# Antibody Fv mutations against the antirestriction protein ArdR

Target, ArdR from Marinobacter (possibly a single domain): MNDHTNCIRLAQAWRDDRPQLAGTGFVVVCNDQSCGWINMIRNPECWAPGCIAVGTNGDLWQAMGGNDYDGAARWERITHTTENDQ

Starting Fv: VH: QVQLQQSGPGLVKPSQTLSLTCGISGDSINDEYYEWNWLRQSPSRGLEWLGRTHYLEVPYNDYAVSMKSRITINPDTSRNQFSLQLNSVTPEDTAVYYCARTDYRFFRFGSFAFDVWGRGTLVTVSS VL: QSVLTQPPSASGTPGQRVTISCSGSSSNIGSNGANWYQQVPGKPPKLLIYYNNRRPSGVSDRFSGSKSGTSASLAISGLQSEDEADYYCEAWDSSLKGAVFGGGTKLTVL

Predicted complex (target, then binder):
């Protein structure tokens, strides 16, 4: 199973318990566990490298760089276009 | 210097509602780095986490499963404080109640630490 | 019954190294790591170690932590009389969807 499919499923389950957050922000999924919610992509240092921020409408970002001690260095948007962009 | 100042009555009758307030100084309740928690401690049950609130644009709450039917935590951004309401109390709810802060920057893999604590409020439930 | 299991007591003499164990499960310490608190009687808990082995600012490097599988350990080196306190481990439990605590360990400095 693709990690993105499972992250999307976990994020939706998290939102289903919290209707006031439906359709907004990002659910952060780390190691196959929903870990929190952020209103916008920011503060990568709060998260371990490899965490996925799951937005609405397929918007996905991954915490990149850094290390587990200092947290991630940045968020990078996950895209499906790899052949024509550079 | 972040400090948490708790207030509320120390004696509550069975079947009534326990209400406590935690004032925050040195931080803002809607700071994106922090979550705000209630816990309690008794000799018979030890330390127990009751729930938390997080407020940015839209507040959200998580409650311990055992408490969900009776508990409400409310942020109040205008007064920079948050409250605990626990309904239908029994003598088993007698405990020292604490408010506490979680530093969101160290929230990883579901790890969850309480880095600043209020001084505690003893609440006795007795007729 | 505490979800995390700690020995009820521990002791040592000044200058010694003492360890306190905490036994959990895959749904808590195993997946999420452990935090440690010191509580002096009459006061709230104070965070000593978060996420297994990390110290918040202002905590002495005499305190250290580790994790092995589903168990965690707190070590106190250079034991001092002011280290007499109760020590609690804590972890997030993914099955219970909340923080869970050990029953505490009373440390006596002889």
């Amino acid at each position: 199973m693709n990690d993105h499919t499972n992250c999307i499923r976990l994020a939706q389950a998290w939102r289903d318990d919290r209707p006031q957050l439906a359709g907004t922000g990002f659910v952060v999924v780390c190691n196959d566990q929903s870990c929190g919610w952020i209103n916008m992509i920011r503060n990568p240092e709060c998260w371990a490298p490899g965490c996925i921020a799951v937005g609405t409408n397929g918007d996905l970002w991954q915490a990149m760089g850094g290390n587990d001690y200092d947290g991630a260095a940045r968020w990078e948007r996950i895209t499906h276009t790899t052949e024509n962009d550079q | 210097q972040v400090q948490l100042q708790q207030s509320g009555p120390g004696l509550v009758k069975p079947s009534q509602t326990l209400s406590l307030t935690c004032g925050i100084s040195g931080d803002s309740i809607n700071d994106e780095y922090y979550e705000w928690n209630w816990l309690r401690q008794s000799p018979s049950r030890g330390l127990e986490w009751l729930g938390r609130t997080h407020y940015l644009e839209v507040p959200y709450n998580d409650y311990a499963v055992s408490m969900k039917s009776r508990i409400t935590i409310n942020p109040d951004t205008s007064r920079n404080q948050f409250s605990l309401q626990l309904n239908s109390v029994t003598p088993e709810d007698t405990a020292v109640y604490y408010c506490a802060r979680t530093d969101y920057r160290f929230f990883r893999f579901g790890s969850f630490a309480f880095d600043v604590w209020g001084r505690g409020t003893l609440v006795t439930v007795s007729s | 019954q505490s979800v995390l299991t700690q020995p009820p007591s521990a002791s040592g003499t000044p200058g010694q190294r003492v360890t306190i164990s905490c036994s959990g499960s895959s749904s808590n310490i195993g997946s999420n790591g452990a935090n440690w608190y010191q509580q002096v009687p009459g006061k709230p808990p104070k965070l000593l170690i978060y996420y297994n082995n990390r110290r918040p600012s202002g905590v002495s490097d005499r305190f250290s932590g580790s994790k092995s599988g589903t168990s965690a350990s707190l070590a106190i080196s250079g034991l001092q009389s002011e280290d007499e306190a109760d020590y609690y481990c804590e972890a997030w439990d993914s099955s219970l969807k909340g923080a869970v605590f050990g029953g505490g360990t009373k440390l006596t400095v002889l």

The site spans the target's Gln33 to Ile38 strand, a helical patch including Trp14 and Leu21, the Arg42 to Ala48 segment and the loop around Tyr69. Initially, CDR-H1 meets Arg42 to Cys46, CDR-H2 covers the helical patch and Trp37, and CDR-H3 lies against Cys46 to Ala48 and the Tyr69 loop. VL reaches Gln33 and Tyr69.

Antibody residues are marked VH or VL and numbered sequentially along each chain; unmarked residues are the target's. All structures and binding effects here are predictions, not experimental results.

## VH Arg105 to His, VL Pro56 to Ala, VL Trp92 to Arg

With these three mutations, predicted binding is essentially unchanged, so the starting design stays. VH His105 rests on Cys46 as arginine did, and neither new VL residue holds a target contact. The pose shifts, bringing CDR-H1 against Ile38 while VH Glu32 loses its hydrogen bond to Asn43.

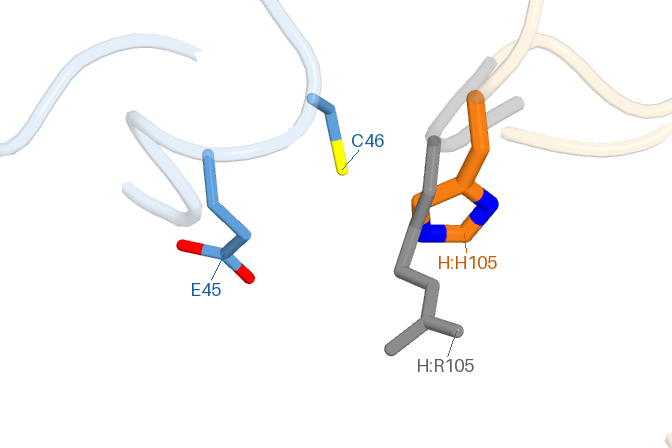
VH Arg105 to His beside Glu45 and Cys46, with the old side chain gray, the new one orange and target residues blue. Only one of the repeated predictions is pictured each time, with dashes for its possible hydrogen bonds; some don't hold up in repeat predictions, and the text doesn't count them.

## VH Tyr104 to Met, VL Asn32 to Gly, VL Arg54 to Leu

This combination is predicted to be harmless but no better, and is not kept. VH Met104 lies against Trp47, whereas tyrosine only grazed the target. VL Leu54 preserves the Tyr69 contact, and VL position 32 still just brushes Gln33. Losses elsewhere, including the VL Ser94 hydrogen bond to Gln33, may offset the added packing.

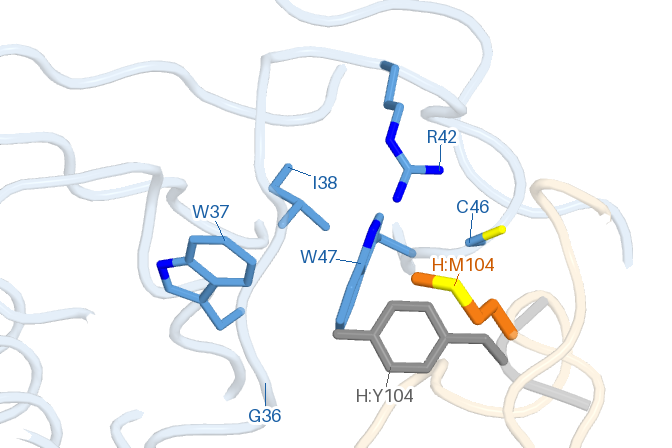
VH Tyr104 to Met, with Gly36, Trp37, Cys46 and Trp47.

## VH Val58 to Pro, VH Phe109 to Asn, VL Trp92 to Arg

Together these mutations are computed to be strongly favorable, and the variant becomes the best design so far. VH Phe109 lay against Ala48 and Asp68. Asparagine instead contacts Cys30 and hydrogen bonds to the Ala48 backbone, while its own backbone pairs with that of Cys46. VL Arg92 bonds to the Ser34 backbone and rests on Cys35. VH Pro58 retains Leu21 but leaves Gln20.

Polar side chains plausibly suit these accessible backbone groups, though no one mutation can take the credit. VL Arg92 found no partner in the first variant, so its role seems to depend on context.

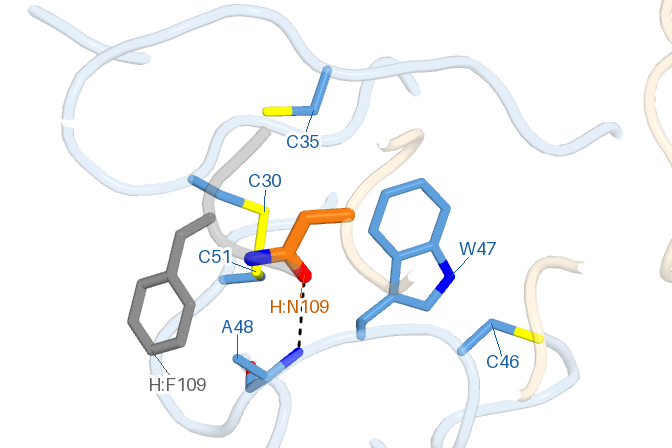
VH Phe109 to Asn near Cys30, Cys46 and Ala48, with the old binder overlaid on the new pose.

## VH Tyr33 to Trp

Tryptophan here reduces predicted binding, and tyrosine stays. The larger ring keeps Cys46 but loses the Asn43 contact and the hydrogen bond to Glu45, probably because it lacks the hydroxyl that suits a carboxylate.

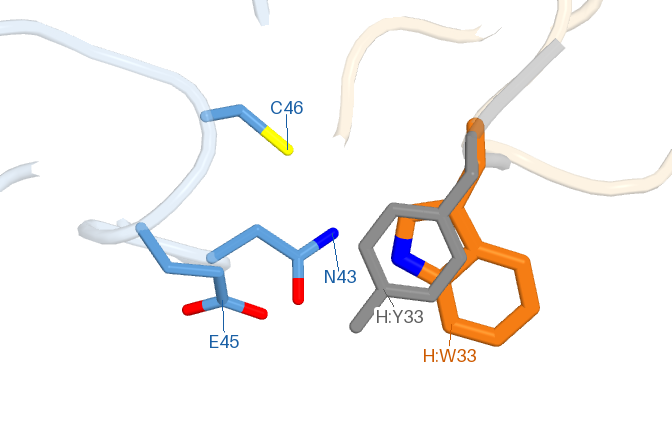
VH Tyr33 to Trp, with Asn43, Glu45 and Cys46.

## VH Leu56 to Arg

Arginine is computed to be about neutral and is not adopted. It stays against Trp37 and exchanges leucine's Ile38 contact for a backbone hydrogen bond to Asn39. Its aliphatic stem may stand in for much of the leucine.

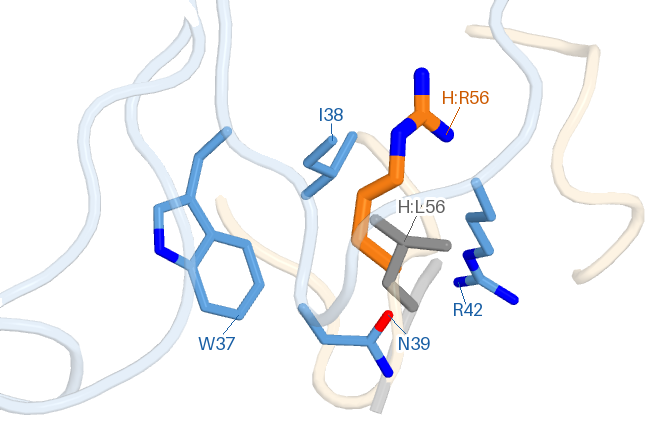
VH Leu56 to Arg beside Trp37, Ile38 and Asn39.

## VH Pro58 to Arg, VH Tyr104 to Ile, VH Arg108 to Tyr

This set is predicted to be very harmful and is dropped. VH Arg108 hydrogen bonded to the backbones of Glu45, Asp68, Tyr69 and Asp70; tyrosine packs in the same area but keeps only the Asp68 bond. VH Arg58 leaves Leu21, and VH Ile104 hardly reaches Cys46. Removing a cation from among backbone carbonyls is a likely cost, though the effects cannot be separated.

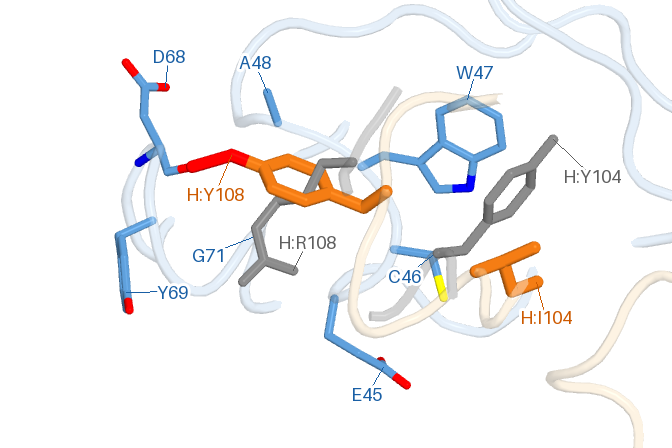
VH Arg108 to Tyr and VH Tyr104 to Ile, with Glu45, Cys46, Trp47 and Asp68.

## VH Arg108 to Lys

Predicted binding is improved by lysine, which is carried forward. It retains the backbone bonds to Glu45 and Asp70 and the packing against Cys46, Asp70 and Gly71, but gives up Trp47, Asp68 and Tyr69. The contacts alone do not explain the gain; a compact ammonium group may simply fit better.

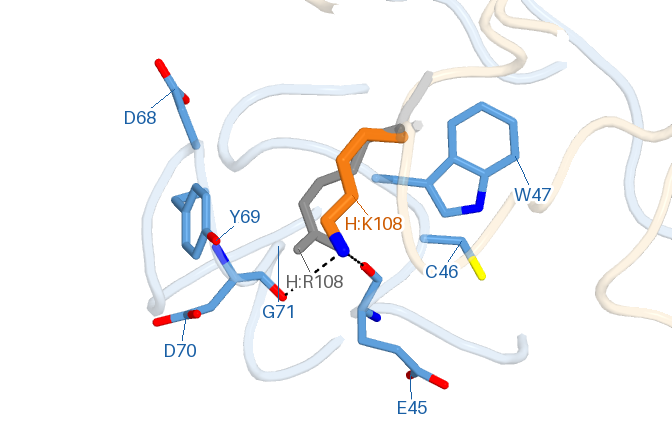
VH Arg108 to Lys among Glu45, Cys46, Asp70 and Gly71.

## VH Tyr60 to Phe, VH Lys108 to Arg, VH Asn109 to Phe

These changes are computed to be strongly unfavorable, and none is kept. VH Phe109 packs against Cys30, Ala48 and Cys51 without asparagine's hydrogen bonds, and VH Phe60 loses Trp14. VH Arg108 bonds to the Tyr69 backbone in place of Asp70, reversing the previous mutation. The result fits a preference for polar pairing at VH 109 without isolating it.

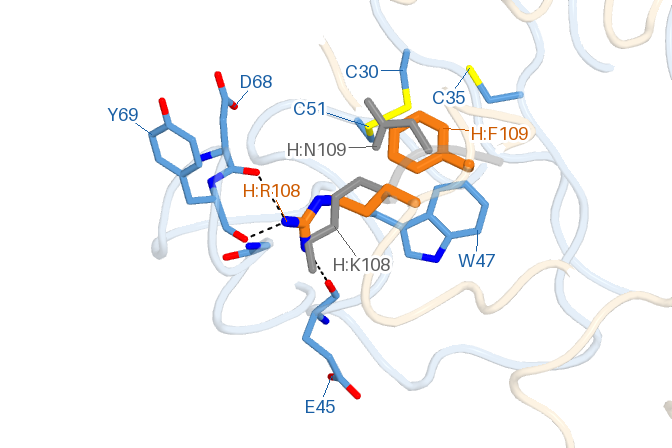
VH Lys108 to Arg and VH Asn109 to Phe, with Cys30, Glu45, Cys51 and Tyr69.

## VL Arg92 to Ile

Isoleucine sharply reduces predicted binding, so arginine stays. Arginine lay on Cys35 and donated a hydrogen bond to the Ser34 backbone, which a short hydrocarbon side chain cannot do. The variant cannot be placed reliably on the target, so its own contacts are unknown.

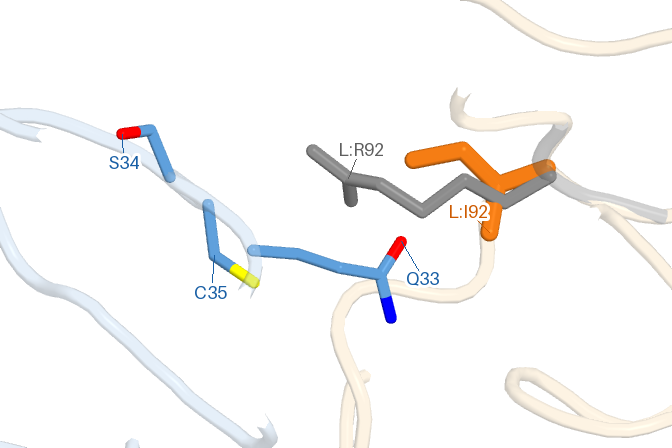
VL Arg92 to Ile near Gln33, Ser34 and Cys35, with the variant overlaid on the earlier design's pose.

## VH Tyr60 to Trp, VL Ser94 to Thr

The pair is predicted to be helpful, and both join the best design so far. VH Trp60 keeps Trp14 and Trp37, trades Leu21 for Gly36 and hydrogen bonds to the Trp37 backbone. An indole offers both a broad face and an NH donor, which may suit this strand. VL Thr94 adds a hydrogen bond to Gln33, where serine was only packing.

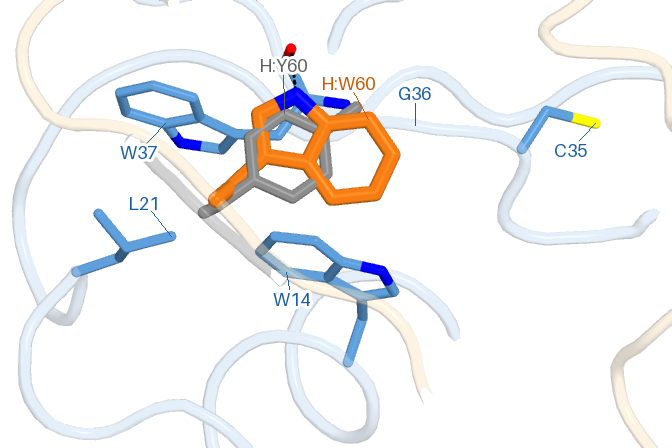
VH Tyr60 to Trp, with Trp14, Leu21, Gly36 and Trp37.

## VH Glu32 to Asp, VH Leu56 to Glu, VH Asn109 to Ile

Predicted binding is reduced, and the three mutations are discarded. VH Asp32 keeps the Arg42 salt bridge, and VH Glu56 adds another. VH Ile109 preserves backbone pairing with Cys46 but loses Cys30 and the Ala48 hydrogen bond, while VH Lys108 loses its bond to Asp70. The CDR-H3 losses may outweigh the extra charge pair.

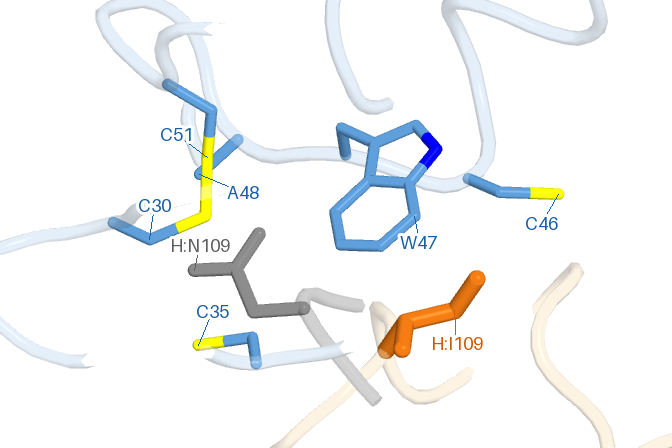
VH Asn109 to Ile beside Cys30, Cys46, Trp47 and Ala48.

## VH Trp60 to Phe

Phenylalanine is computed to be unfavorable and is not kept. It packs against Trp14, Leu21 and Trp37 but has no donor for the Trp37 backbone, suggesting that aromatic packing is only part of what this position supplies.

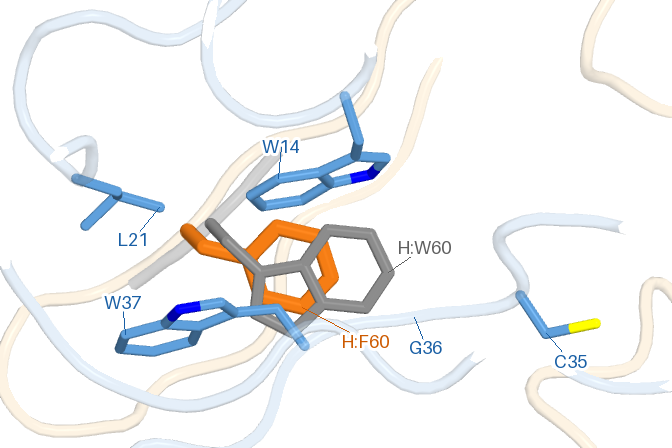
VH Trp60 to Phe near Trp14, Leu21 and Trp37.

## VH Tyr104 to Leu

Leucine improves predicted binding and enters the best design so far. Both side chains rest on Cys46, so the contacts offer no explanation. Leucine's shape may fit better, but methionine and isoleucine appeared only alongside other mutations and give no clean comparison.

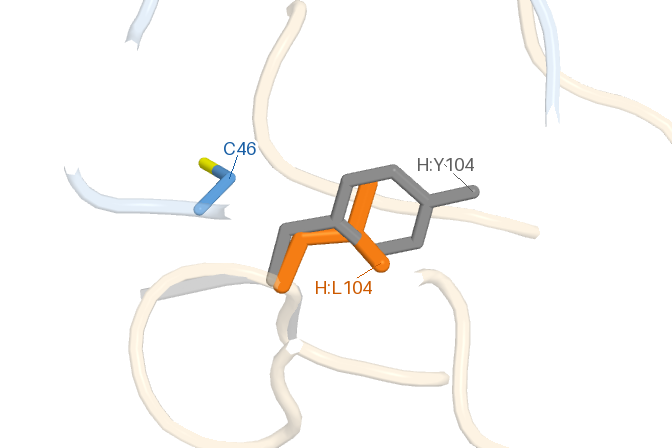
VH Tyr104 to Leu beside Cys46.

## VH Arg105 to Trp, VL Asn32 to Tyr, VL Thr94 to Asn

This trio is predicted to be very harmful and is set aside. At Gln33, VL Tyr32 replaces a hydrogen bond with packing, while VL Asn94 keeps its bond but loses packing. VH Trp105 meets Glu45, where arginine only skimmed Cys46. CDR-H2 also loses hydrogen bonds to Arg18, Cys35 and Trp37, so the added bulk may disturb how the Fv sits.

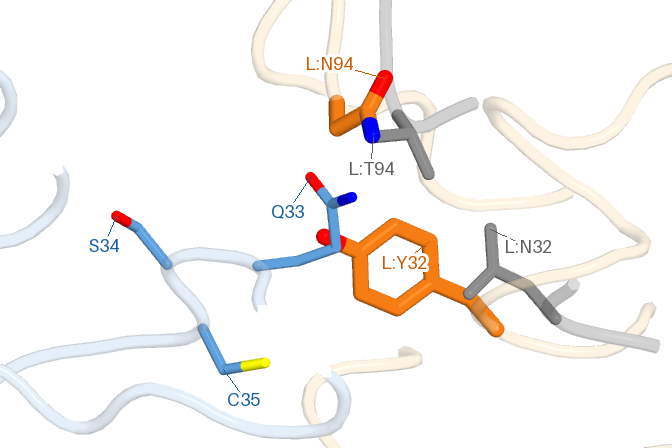
VL Asn32 to Tyr and VL Thr94 to Asn, with Gln33, Ser34 and Cys35.

## VH Trp60 to Tyr

Restoring tyrosine reduces predicted binding, so tryptophan remains. Tyrosine holds Trp14 and Trp37 but loses Gly36 and the Trp37 backbone bond; its hydroxyl apparently cannot replace the indole NH. Since VL Thr94 is still present, this isolates a predicted benefit of VH Trp60.

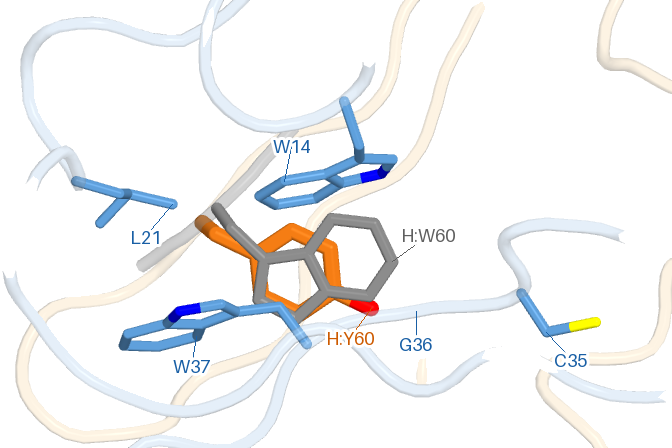
VH Trp60 to Tyr, with Trp14, Gly36 and Trp37.

## VH Gly110 to Leu

Leucine at this position is computed to be unfavorable, and glycine stays. Glycine sits at the edge of contact with Cys35 and Trp47, while leucine merely brushes Gln33. VH Lys108 loses its Asp70 hydrogen bond, suggesting that the side chain distorts CDR-H3.

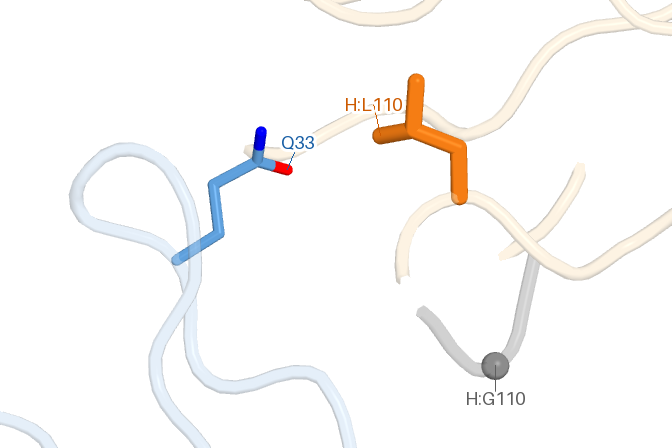
VH Gly110 to Leu near Gln33, with the old binder overlaid on the new pose.

## VH Arg52 to Ile, VH Gly110 to Ala, VL Arg54 to Gln

Predicted binding is greatly reduced by these mutations, and none is adopted. VH Ile52 loses arginine's hydrogen bond to the Cys35 backbone, and VH Trp60 loses its bond to Trp37. VH Ala110 stays close to Cys35 and Trp47, and VL Gln54 still meets Tyr69. That points toward VH 52, although a subtler cost from the other two remains possible.

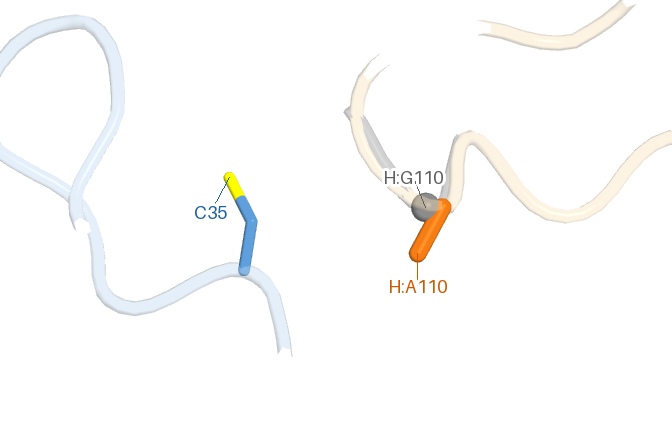
VH Gly110 to Ala beside Cys35.

## The resulting design

The best design overall is: VH: QVQLQQSGPGLVKPSQTLSLTCGISGDSINDEYYEWNWLRQSPSRGLEWLGRTHYLEPPWNDYAVSMKSRITINPDTSRNQFSLQLNSVTPEDTAVYYCARTDLRFFKNGSFAFDVWGRGTLVTVSS VL: QSVLTQPPSASGTPGQRVTISCSGSSSNIGSNGANWYQQVPGKPPKLLIYYNNRRPSGVSDRFSGSKSGTSASLAISGLQSEDEADYYCEARDTSLKGAVFGGGTKLTVL

It carries VH Val58 to Pro, VH Tyr60 to Trp, VH Tyr104 to Leu, VH Arg108 to Lys, VH Phe109 to Asn, VL Trp92 to Arg and VL Ser94 to Thr. Predicted binding is greatly improved over the start, and the interface is modelled with confidence. VL Arg92 still lies on Cys35, though without its earlier Ser34 bond.

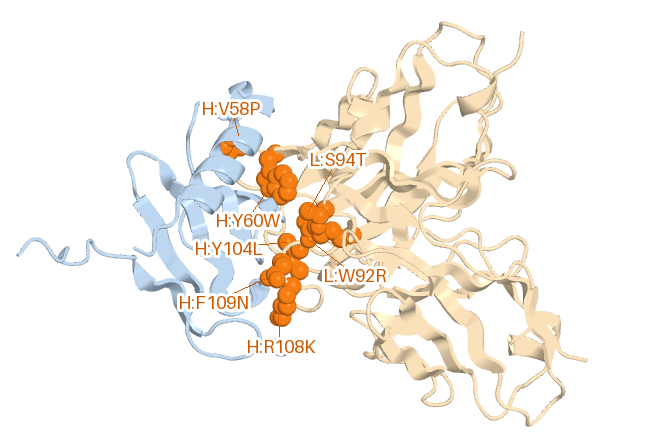
The final complex, with the target pale blue, the Fv pale orange and side chains that differ from the start as orange spheres.

## What ArdR wants from a binder

The predictions favor hydrogen bonds to the target's backbone, supported by close packing. Single mutations make the clearest case for tryptophan at VH 60 against Trp14 and the Trp37 strand, lysine at VH 108 between the Glu45 and Asp70 backbones, and arginine at VL 92 beside Cys35. They also favor tyrosine at VH 33 for Glu45 and leucine at VH 104 on Cys46.

Combined mutations suggest, less directly, a small polar asparagine at VH 109 for the Cys46 to Ala48 backbone, arginine at VH 52 for the Cys35 backbone, and small hydrogen-bonding residues at VL 32 and VL 94 around Gln33.

The predictions argue against replacing these donors with purely hydrophobic side chains, enlarging VH Tyr33 or putting bulk at VH Gly110. An extra salt bridge does not appear to make up for lost backbone hydrogen bonds at the center of the site.